# Side-chain swaps in a nanobody against a microbial-type PARG domain

The target is a microbial-type PARG catalytic domain-containing protein from Liquorilactobacillus: MTNLTPTDYRNIAHHTMNLYQVEMNGLPQHSKLVKQLLVPNKNSSQNQTRIFVKNENLLTRLKKIPVGTKIGILSFASPIIIGGNFKAGINAQEQTICRNSYLYPELLQFRREYYYYNQQHENQGFYSRRMIVSQQVKFLRDETEMNYLRPARMIDVVSMAAPDVSLMKKKHYPISQRELRADLRWRITQILRQFAALGDQDLILGAFGCGSFENDAWMVAKIFQQQLTTTEFATAFKNIYFSITDLKQTAVFTAILSEHPRPLVDQK

The starting binder is a 113-residue nanobody: DVQLQASGGGSVQAGGSLRLSCVASQNLLSFLFMGWYRQVPGSQRERVALIVNEVPLYAGSVEGRFTISRDNAKNSIYLQMNNLKPEDSAVYYCRAVGRGDYWGQGTQVTVSS

Predicted starting complex, target first:
């Protein structure tokens, strides 16, 4: 059905940017750079956060969530290339977001403090732990990338990079599983705290850093499972969807996240 | 209440083969995933092979040597273990996860050099 070519993706990207220029040029932007670990959010709910793992496109999930629900989406950001070079017709998670929303113009504000900064601080493939938080980004199209959402959806987006294990391998940097695990736990905690601070009810996450950055899906899924069973996050959201397009990664996340959450024992 | 019955363990020389079976007391479509784990005394159980939504997953140490399969008509999963090594010796447990988390009683596999 949606057998889009790289040329099709490039055309969709240009059309989105043209629409942005007509509709949004000169209007205020709503993004900020977050550099430091956020404090725990004290909001609580009477109900456990429900967790789902689905083999699906993130836009498929977005369309299924009822209008009026406050939604947060994690963008698997490139640390050094604004929008992950989505204009070149690349088809991965960040590029899908940038092609079908007004996120890219929000990211341009951080050329110096995020992208250039990371270029100058490669940090053996970890870069920085900075993230870009963009509130109420307009999403235009469904998973076909040919049909417009009715209505368009206004979505909070957190743009965060994972450590780049592919780069570490290519440049023969030492790779410590302990350091990767600690760094990913820090980043995932930060992501979850940011969504909680925004009051997002439903989250669309995925196999963060498990694609071209080659992080181990078992490790990433386990870190999410561990964080989401803590007292801090177990009741922080209404629904969390891990929307994953790769079948094997979907199976890994399903296996790990379907292991029943531990009781609140680890809050000590 | 779900019961899992594991069988097919035994003793074999290195390079040999064994086939484990696990029969569930209810149909397999009611589970999110099933699989095989193993435990050596004094260690934690380790994941060996899973079937998750018809996708097989393997531990790196057994990939290429072990094959997990499922027969929905017999409410059973299987673990075909080829080219066995002494380090594969353990008690093998089947597990099913759905509304609950269920374990079989285990079956001993012993591989002699």
């Amino acid at each position: 059905m949606t057998n889009l070519t790289p040329t099709d993706y490039r055309n969709i990207a240009h059309h989105t940017m043209n629409l942005y220029q007509v509709e949004m040029n000169g209007l205020p932007q709503h993004s900020k750079l977050v550099k430091q670990l956020l404090v725990p959010n004290k909001n609580s709910s009477q109900n456990q956060t429900r967790i789902f793992v689905k083999n699906e496109n993130l836009l498929t999930r977005l369309k299924k969530i009822p209008v009026g629900t406050k939604i947060g989406i994690l963008s698997f950001a490139s640390p050094i290339i604004i929008g992950g070079n989505f204009k070149a017709g690349i088809n991965a998670q960040e590029q899908t977001i940038c092609r079908n929303s007004y996120l890219y113009p929000e990211l341009l504000q951080f050329r110096r403090e995020y992208y250039y900064y990371n270029q100058q601080h490669e940090n053996q493939g970890f870069y920085s732990r900075r993230m870009i938080v963009s509130q109420q980004v307009k999403f235009l199209r469904d998973e076909t990338e040919m049909n417009y959402l009715r209505p368009a959806r206004m979505i909070d987006v957190v743009s965060m990079a994972a450590p780049d294990v592919s780069l570490m391998k290519k440049k023969h940097y030492p790779i410590s599983q302990r350091e990767l695990r600690a760094d990913l736990r820090w980043r995932i905690t930060q992501i979850l705290r940011q969504f909680a601070a925004l009051g997002d009810q439903d989250l669309i996450l995925g196999a963060f850093g498990c694609g071209s950055f080659e992080n181990d899906a078992w490790m990433v899924a386990k870190i999410f499972q561990q964080q989401l069973t803590t007292t801090e996050f177990a009741t922080a959201f209404k629904n969390i969807y891990f929307s994953i397009t790769d079948l094997k990664q979907t199976a890994v996340f399903t296996a790990i996240l379907s292991e029943h959450p531990r009781p609140l024992v680890d809050q000590k | 209440d779900v019961q899992l019955q594991a069988s097919g363990g035994g003793s074999v020389q290195a390079g040999g083969s064994l086939r484990l079976s696990c029969v569930a007391s209810q149909n397999l479509l009611s589970f999110l995933f099933m699989g095989w784990y193993r435990q050596v005394p004094g260690s934690q159980r380790e994941r060996v092979a899973l079937i998750v939504n018809e996708v097989p997953l393997y531990a790196g140490s057994v990939e290429g040597r072990f094959t997990i399969s499922r027969d929905n008509a017999k409410n059973s999963i299987y673990l075909q273990m080829n080219n066995l090594k002494p380090e594969d010796s353990a008690v093998y447990y089947c597990r099913a996860v759905g509304r609950g988390d269920y374990w079989g009683q285990g079956t001993q596999v012993t591989v002699s050099s």

The site comprises the target's helical residues W218, L247, K248, A251, V252, T254, A255, I256 and S258, plus loop residues E259 and H260. Numbering runs sequentially along each chain, without an antibody scheme. Every structure and binding effect here is computed, not measured.

Each trial swaps binder residues in the reference, the best design so far, and is compared with it.

## Trial 1: L50N

The binder's L50, in CDR2, grazes the target's W218 and A255. Is L50N predicted to favour binding or disfavour it?

It strongly disfavours it. N50 brushes only A255, although the binder's F33 gains contact with target T254. A polar amide probably suits these nonpolar neighbours poorly.

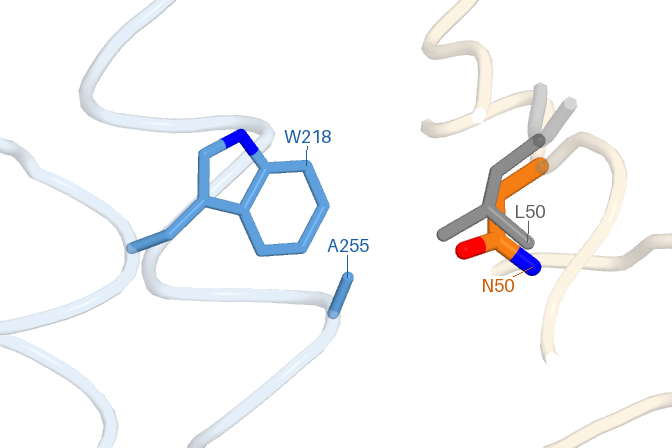
L50N beside W218 and A255, with the old side chain gray, the new one orange and target residues blue. Here and below, any dashes link polar atoms that lie close in one sampled model; only those that persist from model to model count as bonds in the text.

## Trial 2: P56K

The binder's P56, in CDR2, has no lasting target contact. Should we expect P56K to help or harm binding?

Neither, really, and the reference stays. K56 makes no steady contact either, so its charge probably finds no partner.

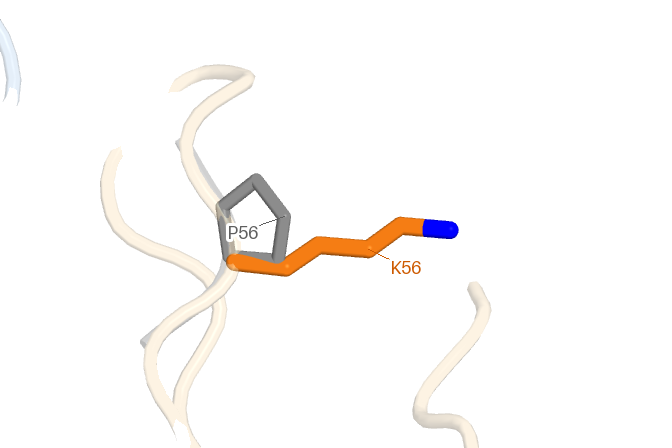
P56K, with no target residue close enough to draw.

## Trial 3: D101S

The binder's D101, in CDR3, just reaches the target's H260. Does D101S enhance predicted binding?

No, it is essentially unaltered, and the swap is not kept. S101 loses a marginal contact that apparently contributes little in this design.

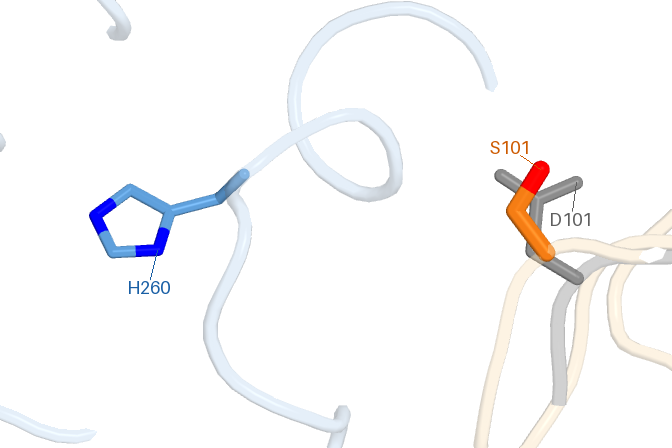
D101S near target H260.

## Trial 4: L57M

The binder's L57, in CDR2, nestles among the target's W218, K248, A251 and V252. With L57M, would the modelled binder hold on more firmly?

No, far less firmly. The variant cannot be placed reliably, so its contacts are unknown. Methionine is also hydrophobic, which suggests that leucine's branched shape matters here.

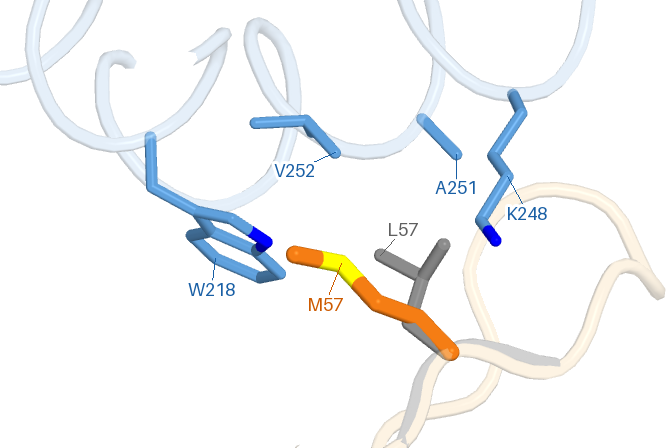
L57M laid onto the reference pose, among target W218, K248, A251 and V252.

## Trial 5: V55I+V97Y

The binder's V55, in CDR2, rests against target A251, while V97, in CDR3, skims target S258. Does V55I+V97Y favour or disfavour computed binding?

It disfavours it. I55 keeps A251, Y97 hydrogen-bonds to the backbone of A255 and meets target E259, and the binder's F33 gains target T254. These added contacts do not explain the loss, and neither swap can be blamed alone.

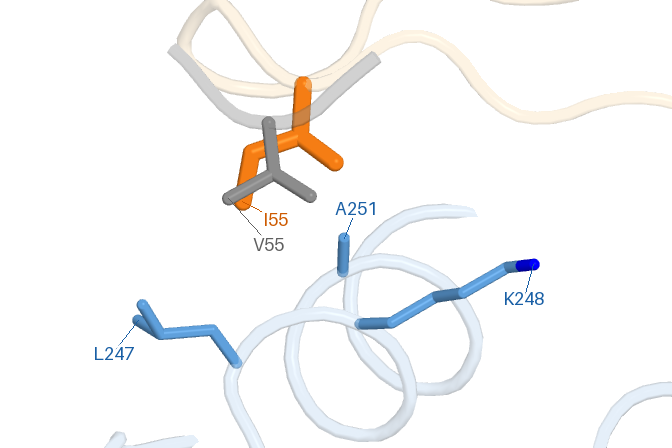
V55I beside target L247, K248 and A251.

## Trial 6: F33L

The binder's F33, in CDR1, lies against target A255. Is F33L expected to help or harm binding?

It harms it. L33 still meets A255, while the binder's L32 gains target T254 and its framework R47 forms a salt bridge with target E259. Even so, leucine may cover the helix less well than a broad aromatic ring.

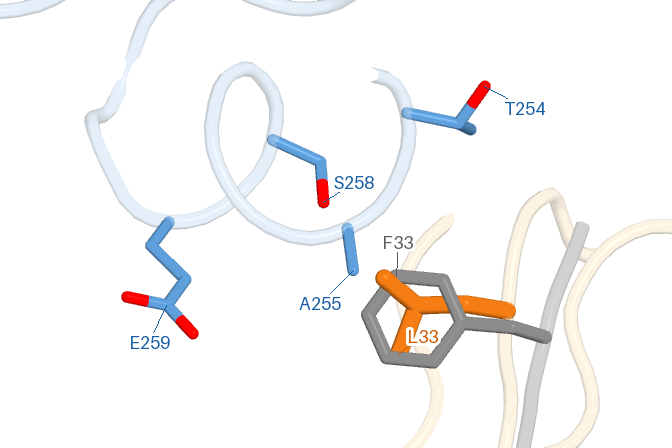
F33L near target T254, A255, S258 and E259.

## Trial 7: F33M+R95N

The binder's F33 covers target A255, and R95, in CDR3, forms a salt bridge with target E259. Does F33M+R95N enhance predicted binding?

No, it greatly reduces it, leaving no trustworthy model of the complex. Losing the ring, the charge or both could be responsible.

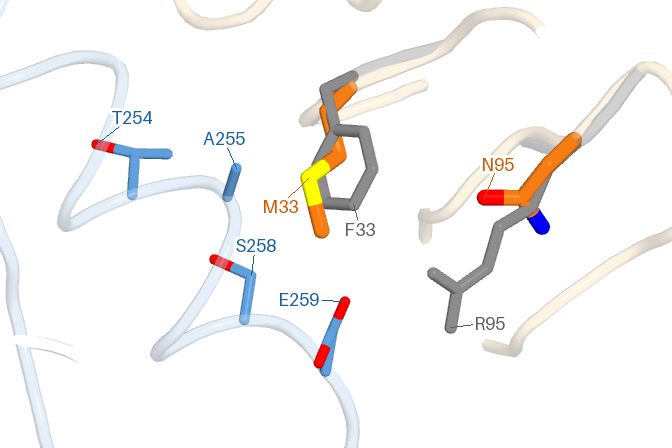
F33M+R95N laid onto the reference pose, near target T254, A255, S258 and E259.

## Trial 8: N53K

The binder's N53, in CDR2, lightly touches target T254. Would N53K give a firmer predicted hold?

Yes, a firmer one, and this variant becomes the reference. K53 has no steady target contact, so the contacts leave the gain unexplained.

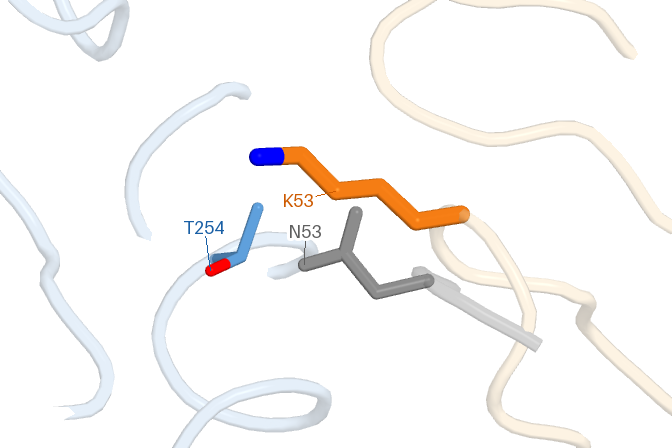
N53K near target T254.

## Trial 9: L32K

The binder's L32, in CDR1, leans on target S258. Is L32K predicted to favour binding or disfavour it?

It favours it, and joins N53K in the reference. K32 keeps the S258 contact, and the binder's F33 gains target E259. Lysine may suit this polar edge because its hydrocarbon stem can pack while its charged tip stays in water.

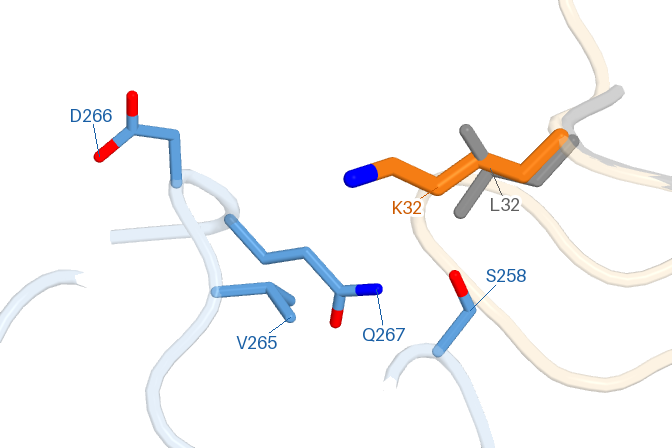
L32K near target S258, V265, D266 and Q267.

## Trial 10: M34V+P56K

Neither the binder's M34, in CDR1, nor its P56 steadily touches the target. Does M34V+P56K help or harm modelled binding?

It helps, and both swaps enter the reference. Neither new residue makes a lasting target contact, so the effect may be indirect. P56K alone was neutral on an earlier background, but M34V is never tested alone, so the credit stays with the pair.

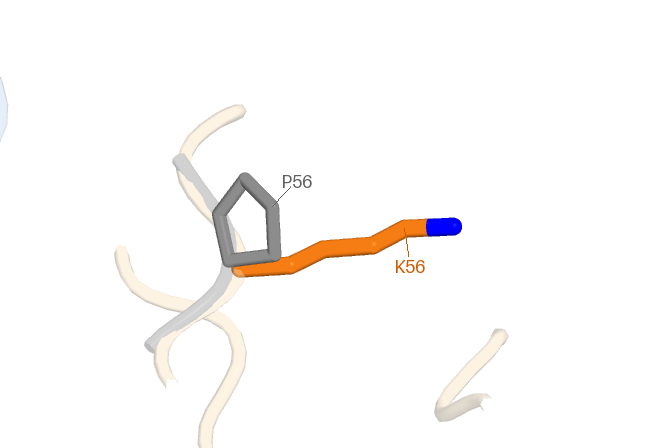
P56K from this pair, with no target residue near enough to show.

## Trial 11: F33N

The binder's F33 now spans target A255 and S258. Does F33N enhance computed binding?

No, it reduces it sharply. N33 hydrogen-bonds to S258 but gives up A255, and the binder's V97 loses its packing against S258. The hydrogen bond seems a poor trade for the ring's nonpolar surface.

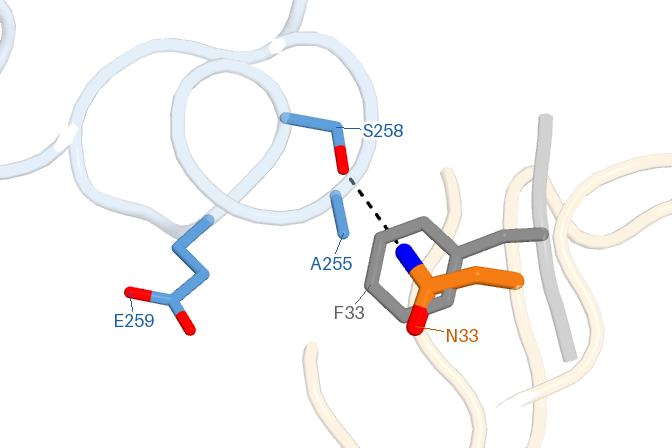
F33N beside target A255, S258 and E259.

## Trial 12: L50I+G98Y

The binder's L50 now sits against target W218, and the backbone of G98, in CDR3, hydrogen-bonds to target H260. With L50I+G98Y, would the predicted hold be firmer?

No, much weaker. I50 only grazes W218 and target A255, and Y98 has no steady contact. Isoleucine's earlier branch may fit poorly, or the loop may need glycine's flexibility; this trial cannot separate them.

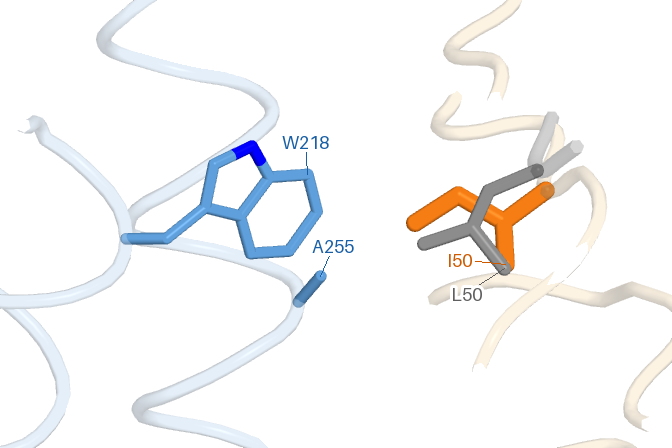
L50I beside target W218 and A255.

## Trial 13: V34T

The binder's V34 has no lasting contact with the target. Does V34T favour or disfavour predicted binding?

Neither, it seems, so valine stays. T34 also lacks steady contact, and its similar size and branching may let it stand in for valine.

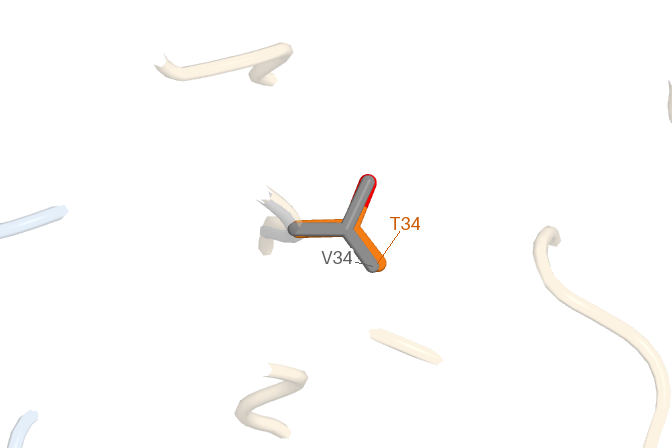
V34T, with no target residue within drawing range.

## Trial 14: L50I+R95V

The binder's L50 meets target W218, while R95 both lies along target E259 and forms a salt bridge with it. Is L50I+R95V expected to help or harm binding?

It harms it badly. I50 merely brushes target A255, V95 loses E259, and the binder shifts, parting its K32 from target S258. The binder's Y37 hydrogen-bonds to E259, R47 forms a salt bridge there, and D101 hydrogen-bonds to target H260. These apparently cannot replace what is lost, though neither swap is isolated.

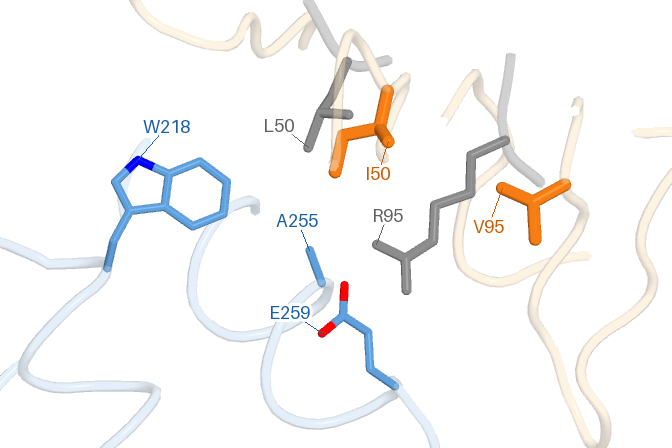
L50I+R95V near target W218, A255 and E259.

## Trial 15: D101S

In the current reference, the binder's D101 rests against target H260. Does D101S enhance predicted binding here?

No, it reduces it. S101 again makes no steady contact. The swap that was neutral in trial 3 probably costs more because it now removes a closer contact.

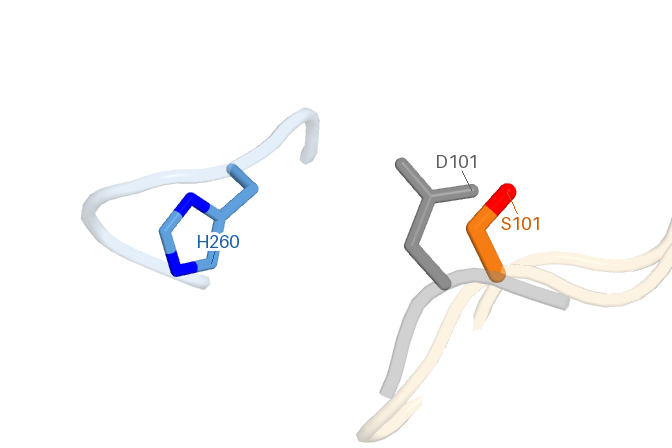
D101S on the updated reference, near target H260.

## Trial 16: R99D+G100R

In the binder's CDR3, R99 hydrogen-bonds through its backbone to target H260, which G100 just touches. Would R99D+G100R make the modelled binder hold more firmly?

No, about as firmly as before, and the reference stays. D99 keeps the backbone bond, which needs no particular side chain. R100 approaches the target's like-charged R262, with no clear net cost for the pair.

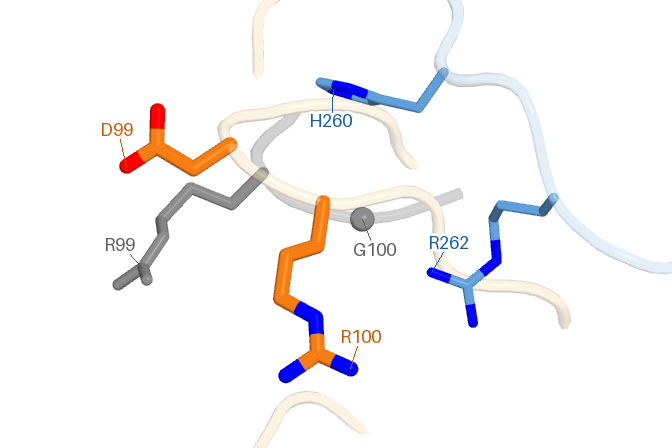
R99D+G100R near target H260 and R262.

## The resulting design

The best design comes from trial 10 and carries L32K+M34V+N53K+P56K: DVQLQASGGGSVQAGGSLRLSCVASQNLLSFKFVGWYRQVPGSQRERVALIVKEVKLYAGSVEGRFTISRDNAKNSIYLQMNNLKPEDSAVYYCRAVGRGDYWGQGTQVTVSS

Its predicted binding is far better than the starting binder's, and its interface is modelled with confidence. Of the swapped residues, only K32 steadily touches the target.

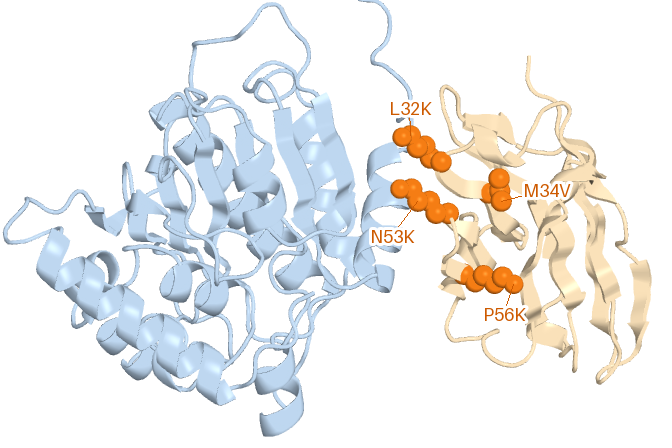
The final complex, target pale blue and binder pale orange, with side chains that differ from the start as orange spheres.

## What this target wants

The predictions favour a closely fitted hydrophobic centre. The binder's L50 and L57 meet target W218, as does framework R47, and L57 also reaches target K248, A251 and V252. The binder's V52 and V55 flank A251, and aromatic F33 covers target A255 and S258.

At the polar edge, they favour the binder's K32 and V97 against target S258, positive R95 against E259, and D101 plus the backbone of residues 98 and 99 against H260. R95 and G98 are changed only in pairs, so their individual importance is less certain.

The predictions argue against asparagine at binder positions 33 and 50, leucine at 33, methionine at 57 and, in the final design, serine at 101. Both pairs containing L50I also fare badly. Positions 34, 53 and 56, which lack steady target contacts, offer more room for change, while a new hydrogen bond is no assurance of better predicted binding.